# Varying a minibinder against a helix-turn-helix protein

Our target is a helix-turn-helix DNA binding domain protein.

Here is its sequence: MVEPVLFDELTPQQQEAWLHDEALDMAHRWLRGRRQREMLAKMYHHERVYGPRGSRWGYSADPRRILIALLRRDLVIKCDSAVPPPRPGLQLWRLSDMGRRTAKIIVEEKL

And here is our starting minibinder: MDEMDRVVENEVPAEEIDEVIEGFEAHLDYLERNPGGSPWVITKNPRSRALRRLFFAYFRWLRRNPGASHAEVIAVVRRLLRLLRRLRRRLRQ

Every structure and binding outcome we discuss is a computer prediction, and none has been measured in an experiment.

## Serine in place of Lys44

The starting design is our first template, meaning the best design so far. We put serine in place of Lys44, a binder loop residue that touches target Val5 and makes a backbone-to-backbone hydrogen bond with target Glu3.

Against the template, this mutation is predicted to leave us a poorer binder, so we keep lysine. The variant has no reliable placement on the target. Serine can make the same backbone bond, so perhaps what it lacks is lysine's long carbon chain.

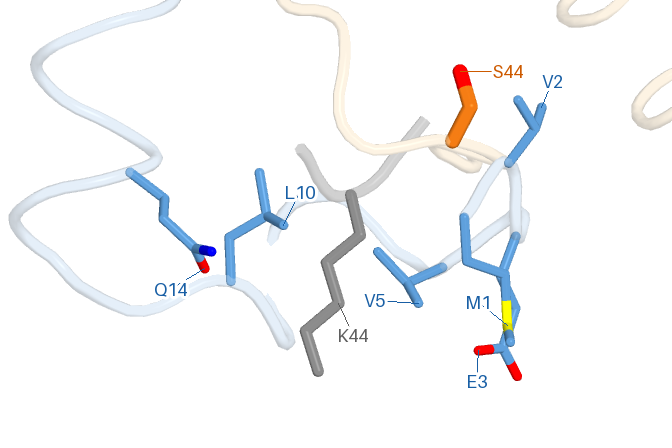
Serine (orange) in place of Lys44 (gray), laid onto the template's pose, with target residues in blue, including Glu3, Val5 and Leu10. The close-ups each come from a single predicted structure, whose polar contacts are dashed; the discussion ignores those that don't recur across predictions.

## Lysine in place of Arg60, methionine in place of Arg63

Both mutations sit in the binder's third helix, where Arg60 forms a salt bridge with target Glu22, and Arg63 another with target Asp74.

So here's the deal with this variant: it is predicted to bind worse, and we drop it. Its position on the target is uncertain. Methionine cannot form a salt bridge, which may matter, but we cannot separate the two mutations.

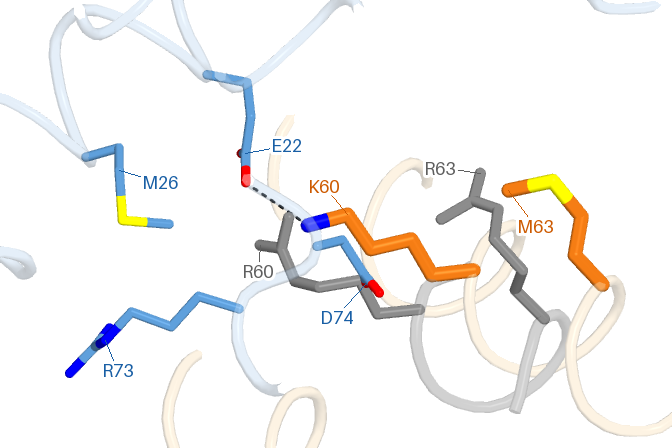
Lysine in place of Arg60 and methionine in place of Arg63, with target Glu22 and Asp74.

## Glutamine in place of Phe55, asparagine in place of Arg60

On the same helix, Phe55 rests against target Trp18, while Arg60 pairs with target Glu22.

If you make these two mutations, predicted binding goes up sharply, and this variant becomes the template. Gln55 still meets target Trp18, and Asn60 lies against target Asp74. Elsewhere, binder Tyr30 and Ser38 pick up target Leu6, and binder Glu11 switches its salt bridge from target Arg29 to Arg73. Binder Val41 and Asn45 let go of target Val5 and Gln14, respectively. The interface seems to settle into a better fit, though neither mutation can take the credit alone.

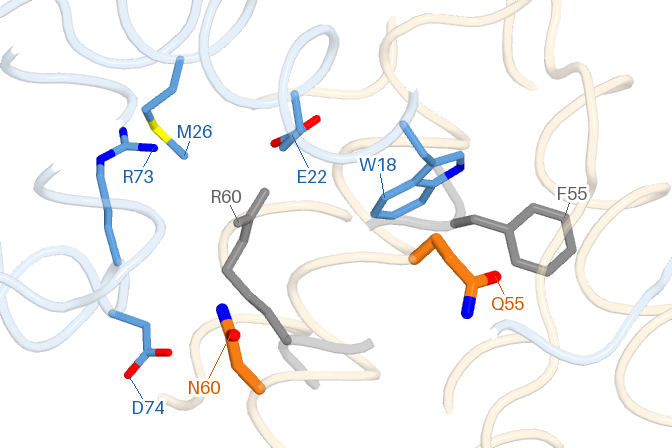
Glutamine in place of Phe55 and asparagine in place of Arg60, with target Trp18, Glu22 and Asp74.

## Asparagine in place of Ile42

Back in the binder's loop, Ile42 nestles among target Val5, Leu10 and Trp18, and its backbone hydrogen-bonds to that of Val5.

Against the template, asparagine is predicted to give a far poorer binder, so isoleucine stays. No convincing bound arrangement emerges. The two side chains are similar in size, so the likely problem is burying a polar amide among greasy neighbors.

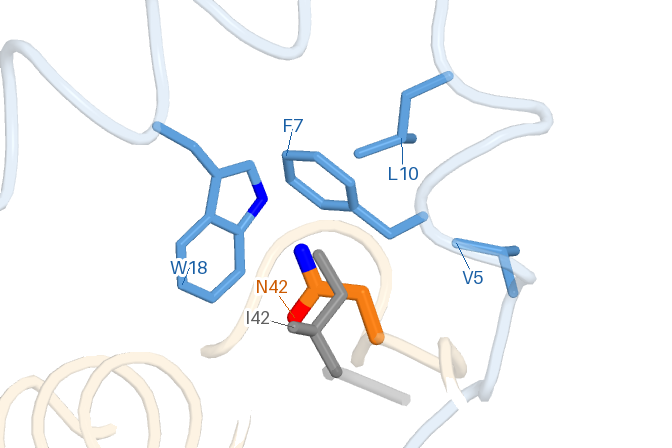
Asparagine in place of Ile42, with target Val5, Phe7, Leu10 and Trp18.

## Aspartate in place of Glu11, arginine in place of Phe56

Glu11, in a binder loop, touches target Trp30 and pairs with target Arg73. Phe56, on the binder's third helix, lies against target Trp18, Glu22 and Met98.

Here's the deal with this pair: modelled binding is much worse, and the template stands. Asp11 keeps target Trp30 and bridges to target Arg32. Arg56 gains a salt bridge with target Glu22 and hydrogen bonds to the target backbone at Arg73 and Asp74. But both it and binder Arg52 lose target Trp18, and Arg52 also loses target Glu22. The new polar contacts may not repay those losses, though this variant alone cannot assign the blame.

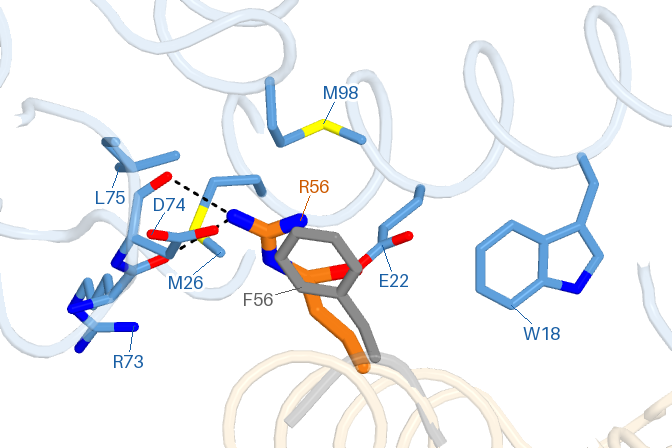
Arginine in place of Phe56, with target Trp18, Glu22, Arg73, Asp74 and Met98.

## Serine in place of Phe59

One turn along the third helix, binder Phe59 contacts target Phe7.

If you put serine here, predicted binding falls steeply, so we keep phenylalanine. Ser59 only grazes target Trp18, and binder Arg52 loses its contact with that ring. Binder Trp40 now reaches target Phe7, but apparently cannot make up for the missing aromatic bulk.

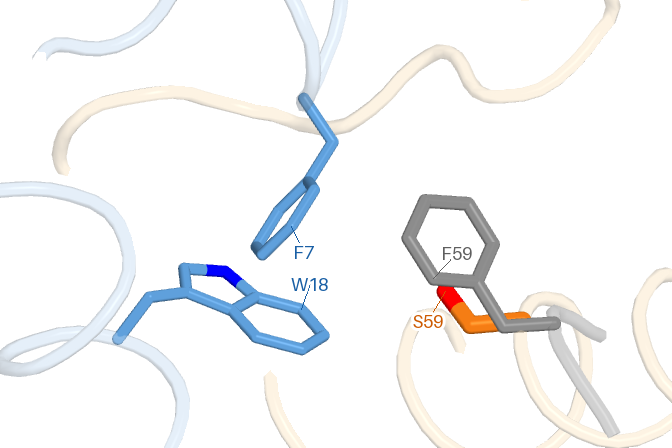
Serine in place of Phe59, with target Phe7 and Trp18.

## Arginine in place of Phe56

Now we take this mutation by itself. Recall that binder Phe56 touches target Trp18, Glu22 and Met98.

Against the template, arginine is predicted to leave a much poorer binder, and we set it aside. Of those three partners, Arg56 keeps only Glu22. Binder Arg52 again comes off target Trp18, and binder Glu11 loses its bridge to target Arg73. So this mutation suffices for a large loss, probably because it puts a charge where a hydrophobic ring fits.

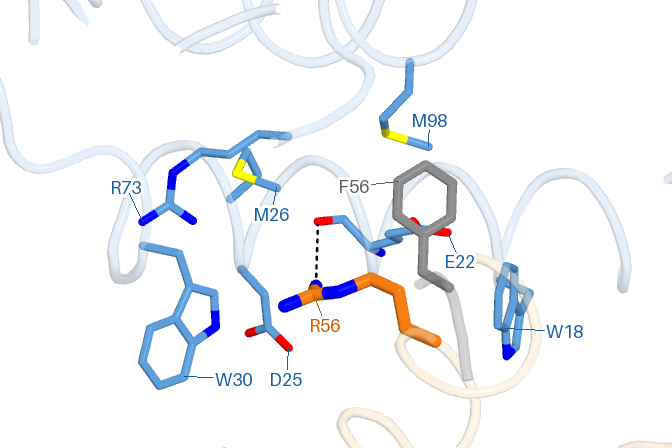
Arginine in place of Phe56, with target Trp18, Glu22 and Met98.

## Glutamate in place of Ile42

We return to binder Ile42, which sits among target Val5, Leu10 and Trp18.

The deal with the glutamate variant is that it is expected to bind far worse, so isoleucine stays again. We get no trustworthy picture of the complex. With both a neutral amide and an acid faring badly, this site seems to need a nonpolar side chain.

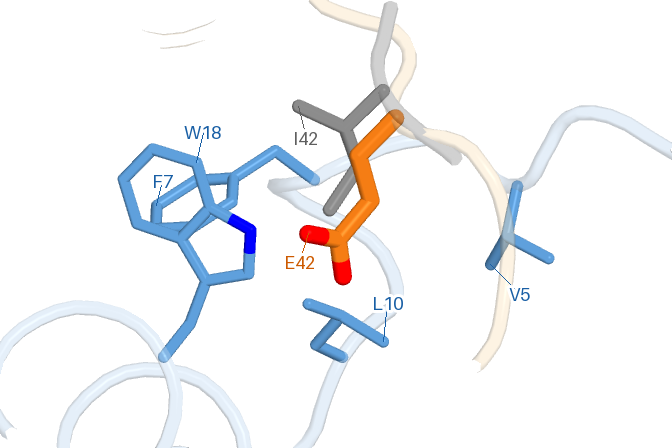
Glutamate in place of Ile42, with target Val5, Phe7, Leu10 and Trp18.

## Arginine in place of Tyr30

Over on the binder's second helix, Tyr30 lies across Pro4 and Leu6 in the target's N-terminal loop.

If you put arginine there, computed binding goes down, and we keep tyrosine. Arg30 holds on to target Pro4, which binder His27 now touches too, but it loses target Leu6. A slender, flexible chain may cover this patch less well than tyrosine does.

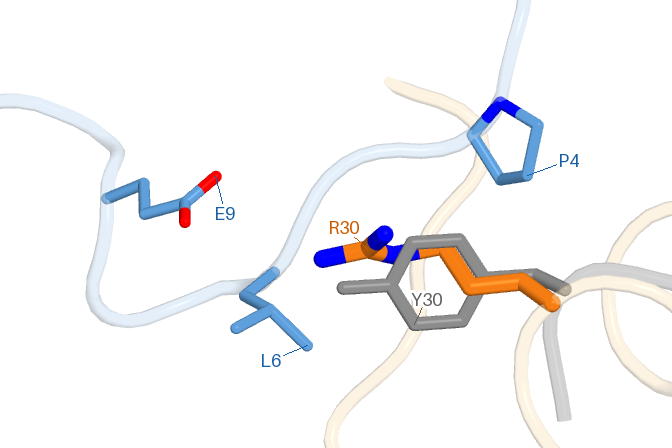
Arginine in place of Tyr30, with target Pro4, Leu6 and Glu9.

## Valine in place of Thr43

Thr43, in the binder's loop, touches target Val2. Valine has nearly the same shape, with a methyl for the hydroxyl.

Against the template, valine is predicted to make a poorer binder, so threonine remains. Val43 still touches target Val2, and the local contact therefore explains little. Elsewhere, binder Ile42 no longer rests on target Val5, and binder Arg52 and Arg63 lose salt bridges to target Glu22 and Asp74. Perhaps the hydroxyl helps set the loop's shape.

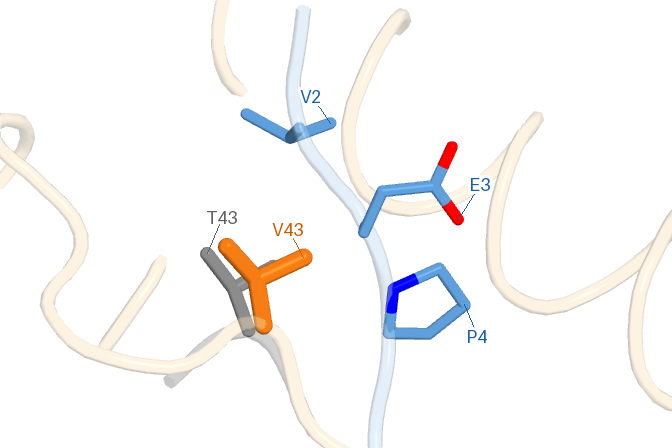
Valine in place of Thr43, with target Val2, Glu3 and Pro4.

## Leucine in place of Glu22, histidine in place of Thr43

This Glu22 is the binder's own, on its second helix, and it just brushes target Met1 and Val2. Binder Thr43 sits against that same valine.

So here's the deal: this variant is predicted to bind worse, and we take neither mutation. Leu22 only skims target Met1. His43 touches target Pro4 and makes hydrogen bonds involving backbone atoms with target Val2 and Trp18. Those added contacts don't explain the loss, and either mutation could be responsible.

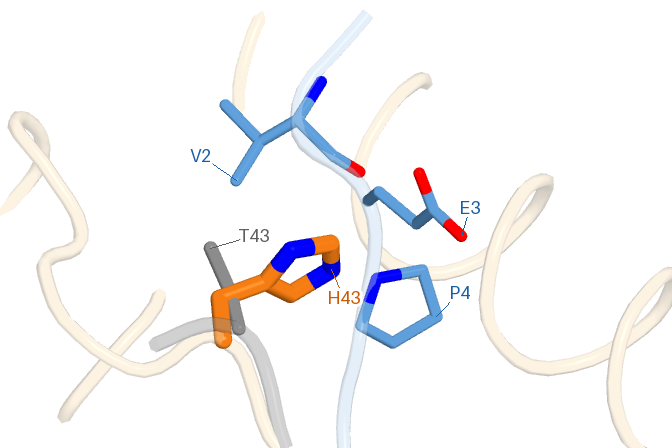
Histidine in place of Thr43, with target Val2, Glu3 and Pro4.

## Methionine in place of Gly23, arginine in place of Phe56

Gly23, on the binder's second helix, hardly reaches target Val2. Binder Phe56 has its familiar target partners, Trp18, Glu22 and Met98.

If you make both mutations, predicted binding drops a long way, and the template is unchanged. The variant cannot be placed with confidence. Arg56 alone carries a large penalty, so we learn little about methionine, except that it offers no rescue.

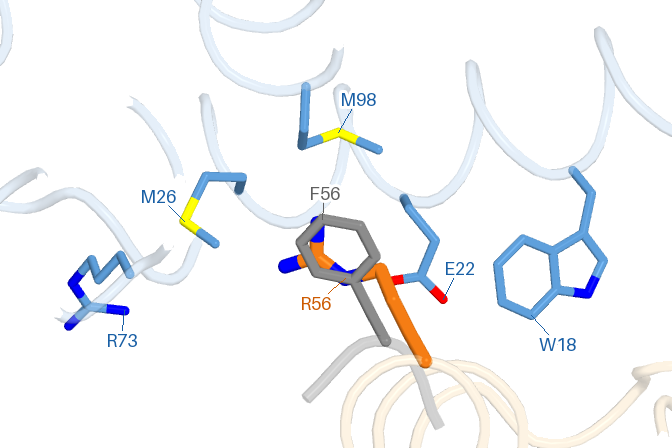
Arginine in place of Phe56, with target Trp18, Glu22, Met26, Arg73 and Met98.

## Threonine in place of Ser38, arginine in place of Gln55

Ser38, in the binder's loop, contacts target Leu6, and binder Gln55 leans on target Trp18.

Against the template, this pair is predicted to leave a far poorer binder, so we discard it. There is no dependable complex to inspect. A branched side chain might crowd the loop, or another positive charge might disturb an arginine-rich helix, and we cannot tell which.

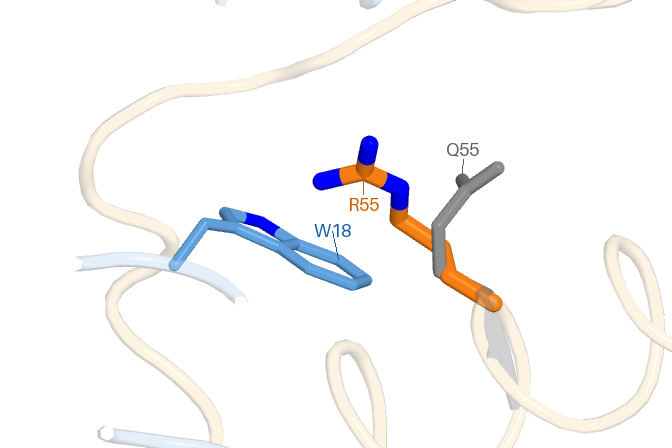
Arginine in place of Gln55, laid onto the template's pose, with target Trp18.

## Aspartate in place of Glu11

Now we take the shorter acid by itself. Binder Glu11, remember, touches target Trp30 and forms a salt bridge with target Arg73.

Here's the deal with this variant: it is predicted to bind better, and it becomes the template. Asp11 keeps target Trp30 and pairs with target Arg32 instead. Binder Asp2 and Arg53 gain salt bridges to target Arg72 and Glu22, and binder Phe59 reaches target Trp18. Changing partners may let the helices sit more favorably. It also suggests that Arg56 masks this benefit when the two come together.

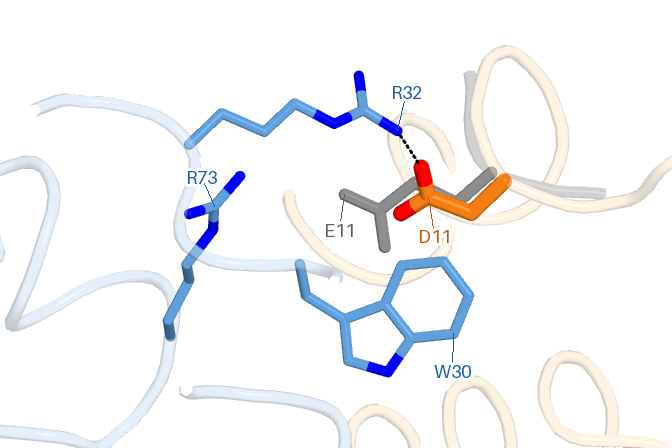
Aspartate in place of Glu11, with target Trp30, Arg32 and Arg73.

## Phenylalanine in place of Tyr30

This mutation removes only the hydroxyl from binder Tyr30, which covers target Pro4 and Leu6.

If you make it, predicted binding goes down sharply, so tyrosine stays. Phe30 has no consistent contact with the target, and binder Lys44 comes away from target Leu10. Arginine costs less here, so a ring alone seems insufficient. A polar tip may help position this side chain, although we see no hydrogen bond to the target to support that.

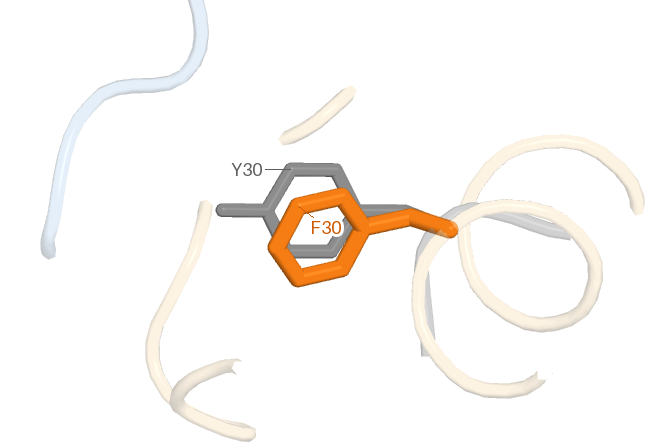
Phenylalanine in place of Tyr30, with the template laid onto the variant's pose and no target residue near enough to draw.

## Tryptophan in place of Arg52

Arg52, on the binder's third helix, lies along target Trp18, Asp21 and Glu22, and forms salt bridges with target Glu22 and Asp25.

Against the template, tryptophan is predicted to give a far poorer binder, and we keep arginine. How the variant would sit is unclear. Arginine probably suits this spot by offering a carbon chain to the target's ring and a charge to its acids, whereas tryptophan is bulky and neutral.

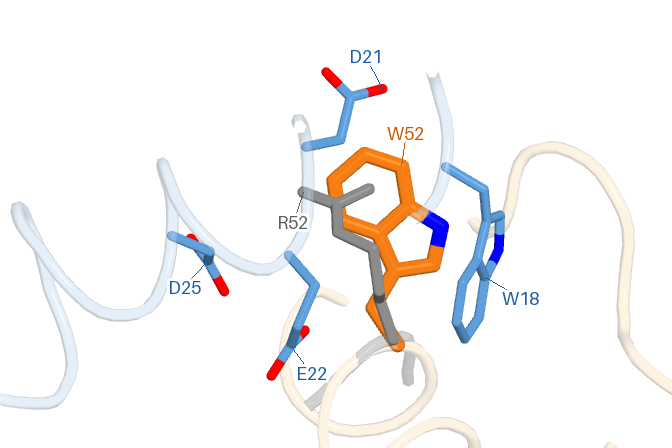
Tryptophan in place of Arg52, with target Trp18, Asp21, Glu22 and Asp25.

## What this target wants from a binder

Our best design carries aspartate in place of Glu11, glutamine in place of Phe55 and asparagine in place of Arg60. It is predicted to bind far better than the start, with a confidently modelled interface.

Here is its sequence: MDEMDRVVENDVPAEEIDEVIEGFEAHLDYLERNPGGSPWVITKNPRSRALRRLQFAYFNWLRRNPGASHAEVIAVVRRLLRLLRRLRRRLRQ

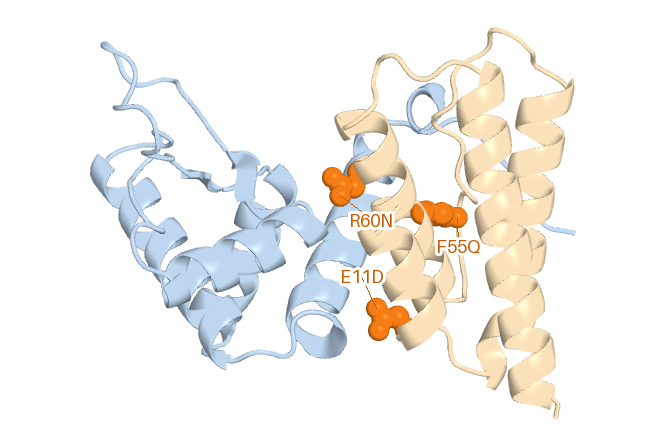
The whole final complex, with the target pale blue, the binder pale orange, and binder Asp11, Gln55 and Asn60 as orange spheres.

The predictions favor hydrophobic cover around target Trp18 and Phe7, supplied by isoleucine at binder position 42 and phenylalanines at 56 and 59. Along the target's N-terminal stretch, the best design pairs backbones through binder Trp40 and Ile42, and the predictions favor keeping binder Tyr30, Thr43 and Lys44.

Around that core, they favor matched charges: binder Arg52 facing target Glu22 and Asp25, and a short acid at binder position 11 facing target Arg32. Neutral amides at binder positions 55 and 60 are favored as a pair.

What they tell us to avoid is a polar or charged side chain at binder position 42, 56 or 59, or a bulky neutral ring at 52. And be careful with mutations that look harmless, because giving up just the hydroxyl at binder position 30 or 43 weakens predicted binding.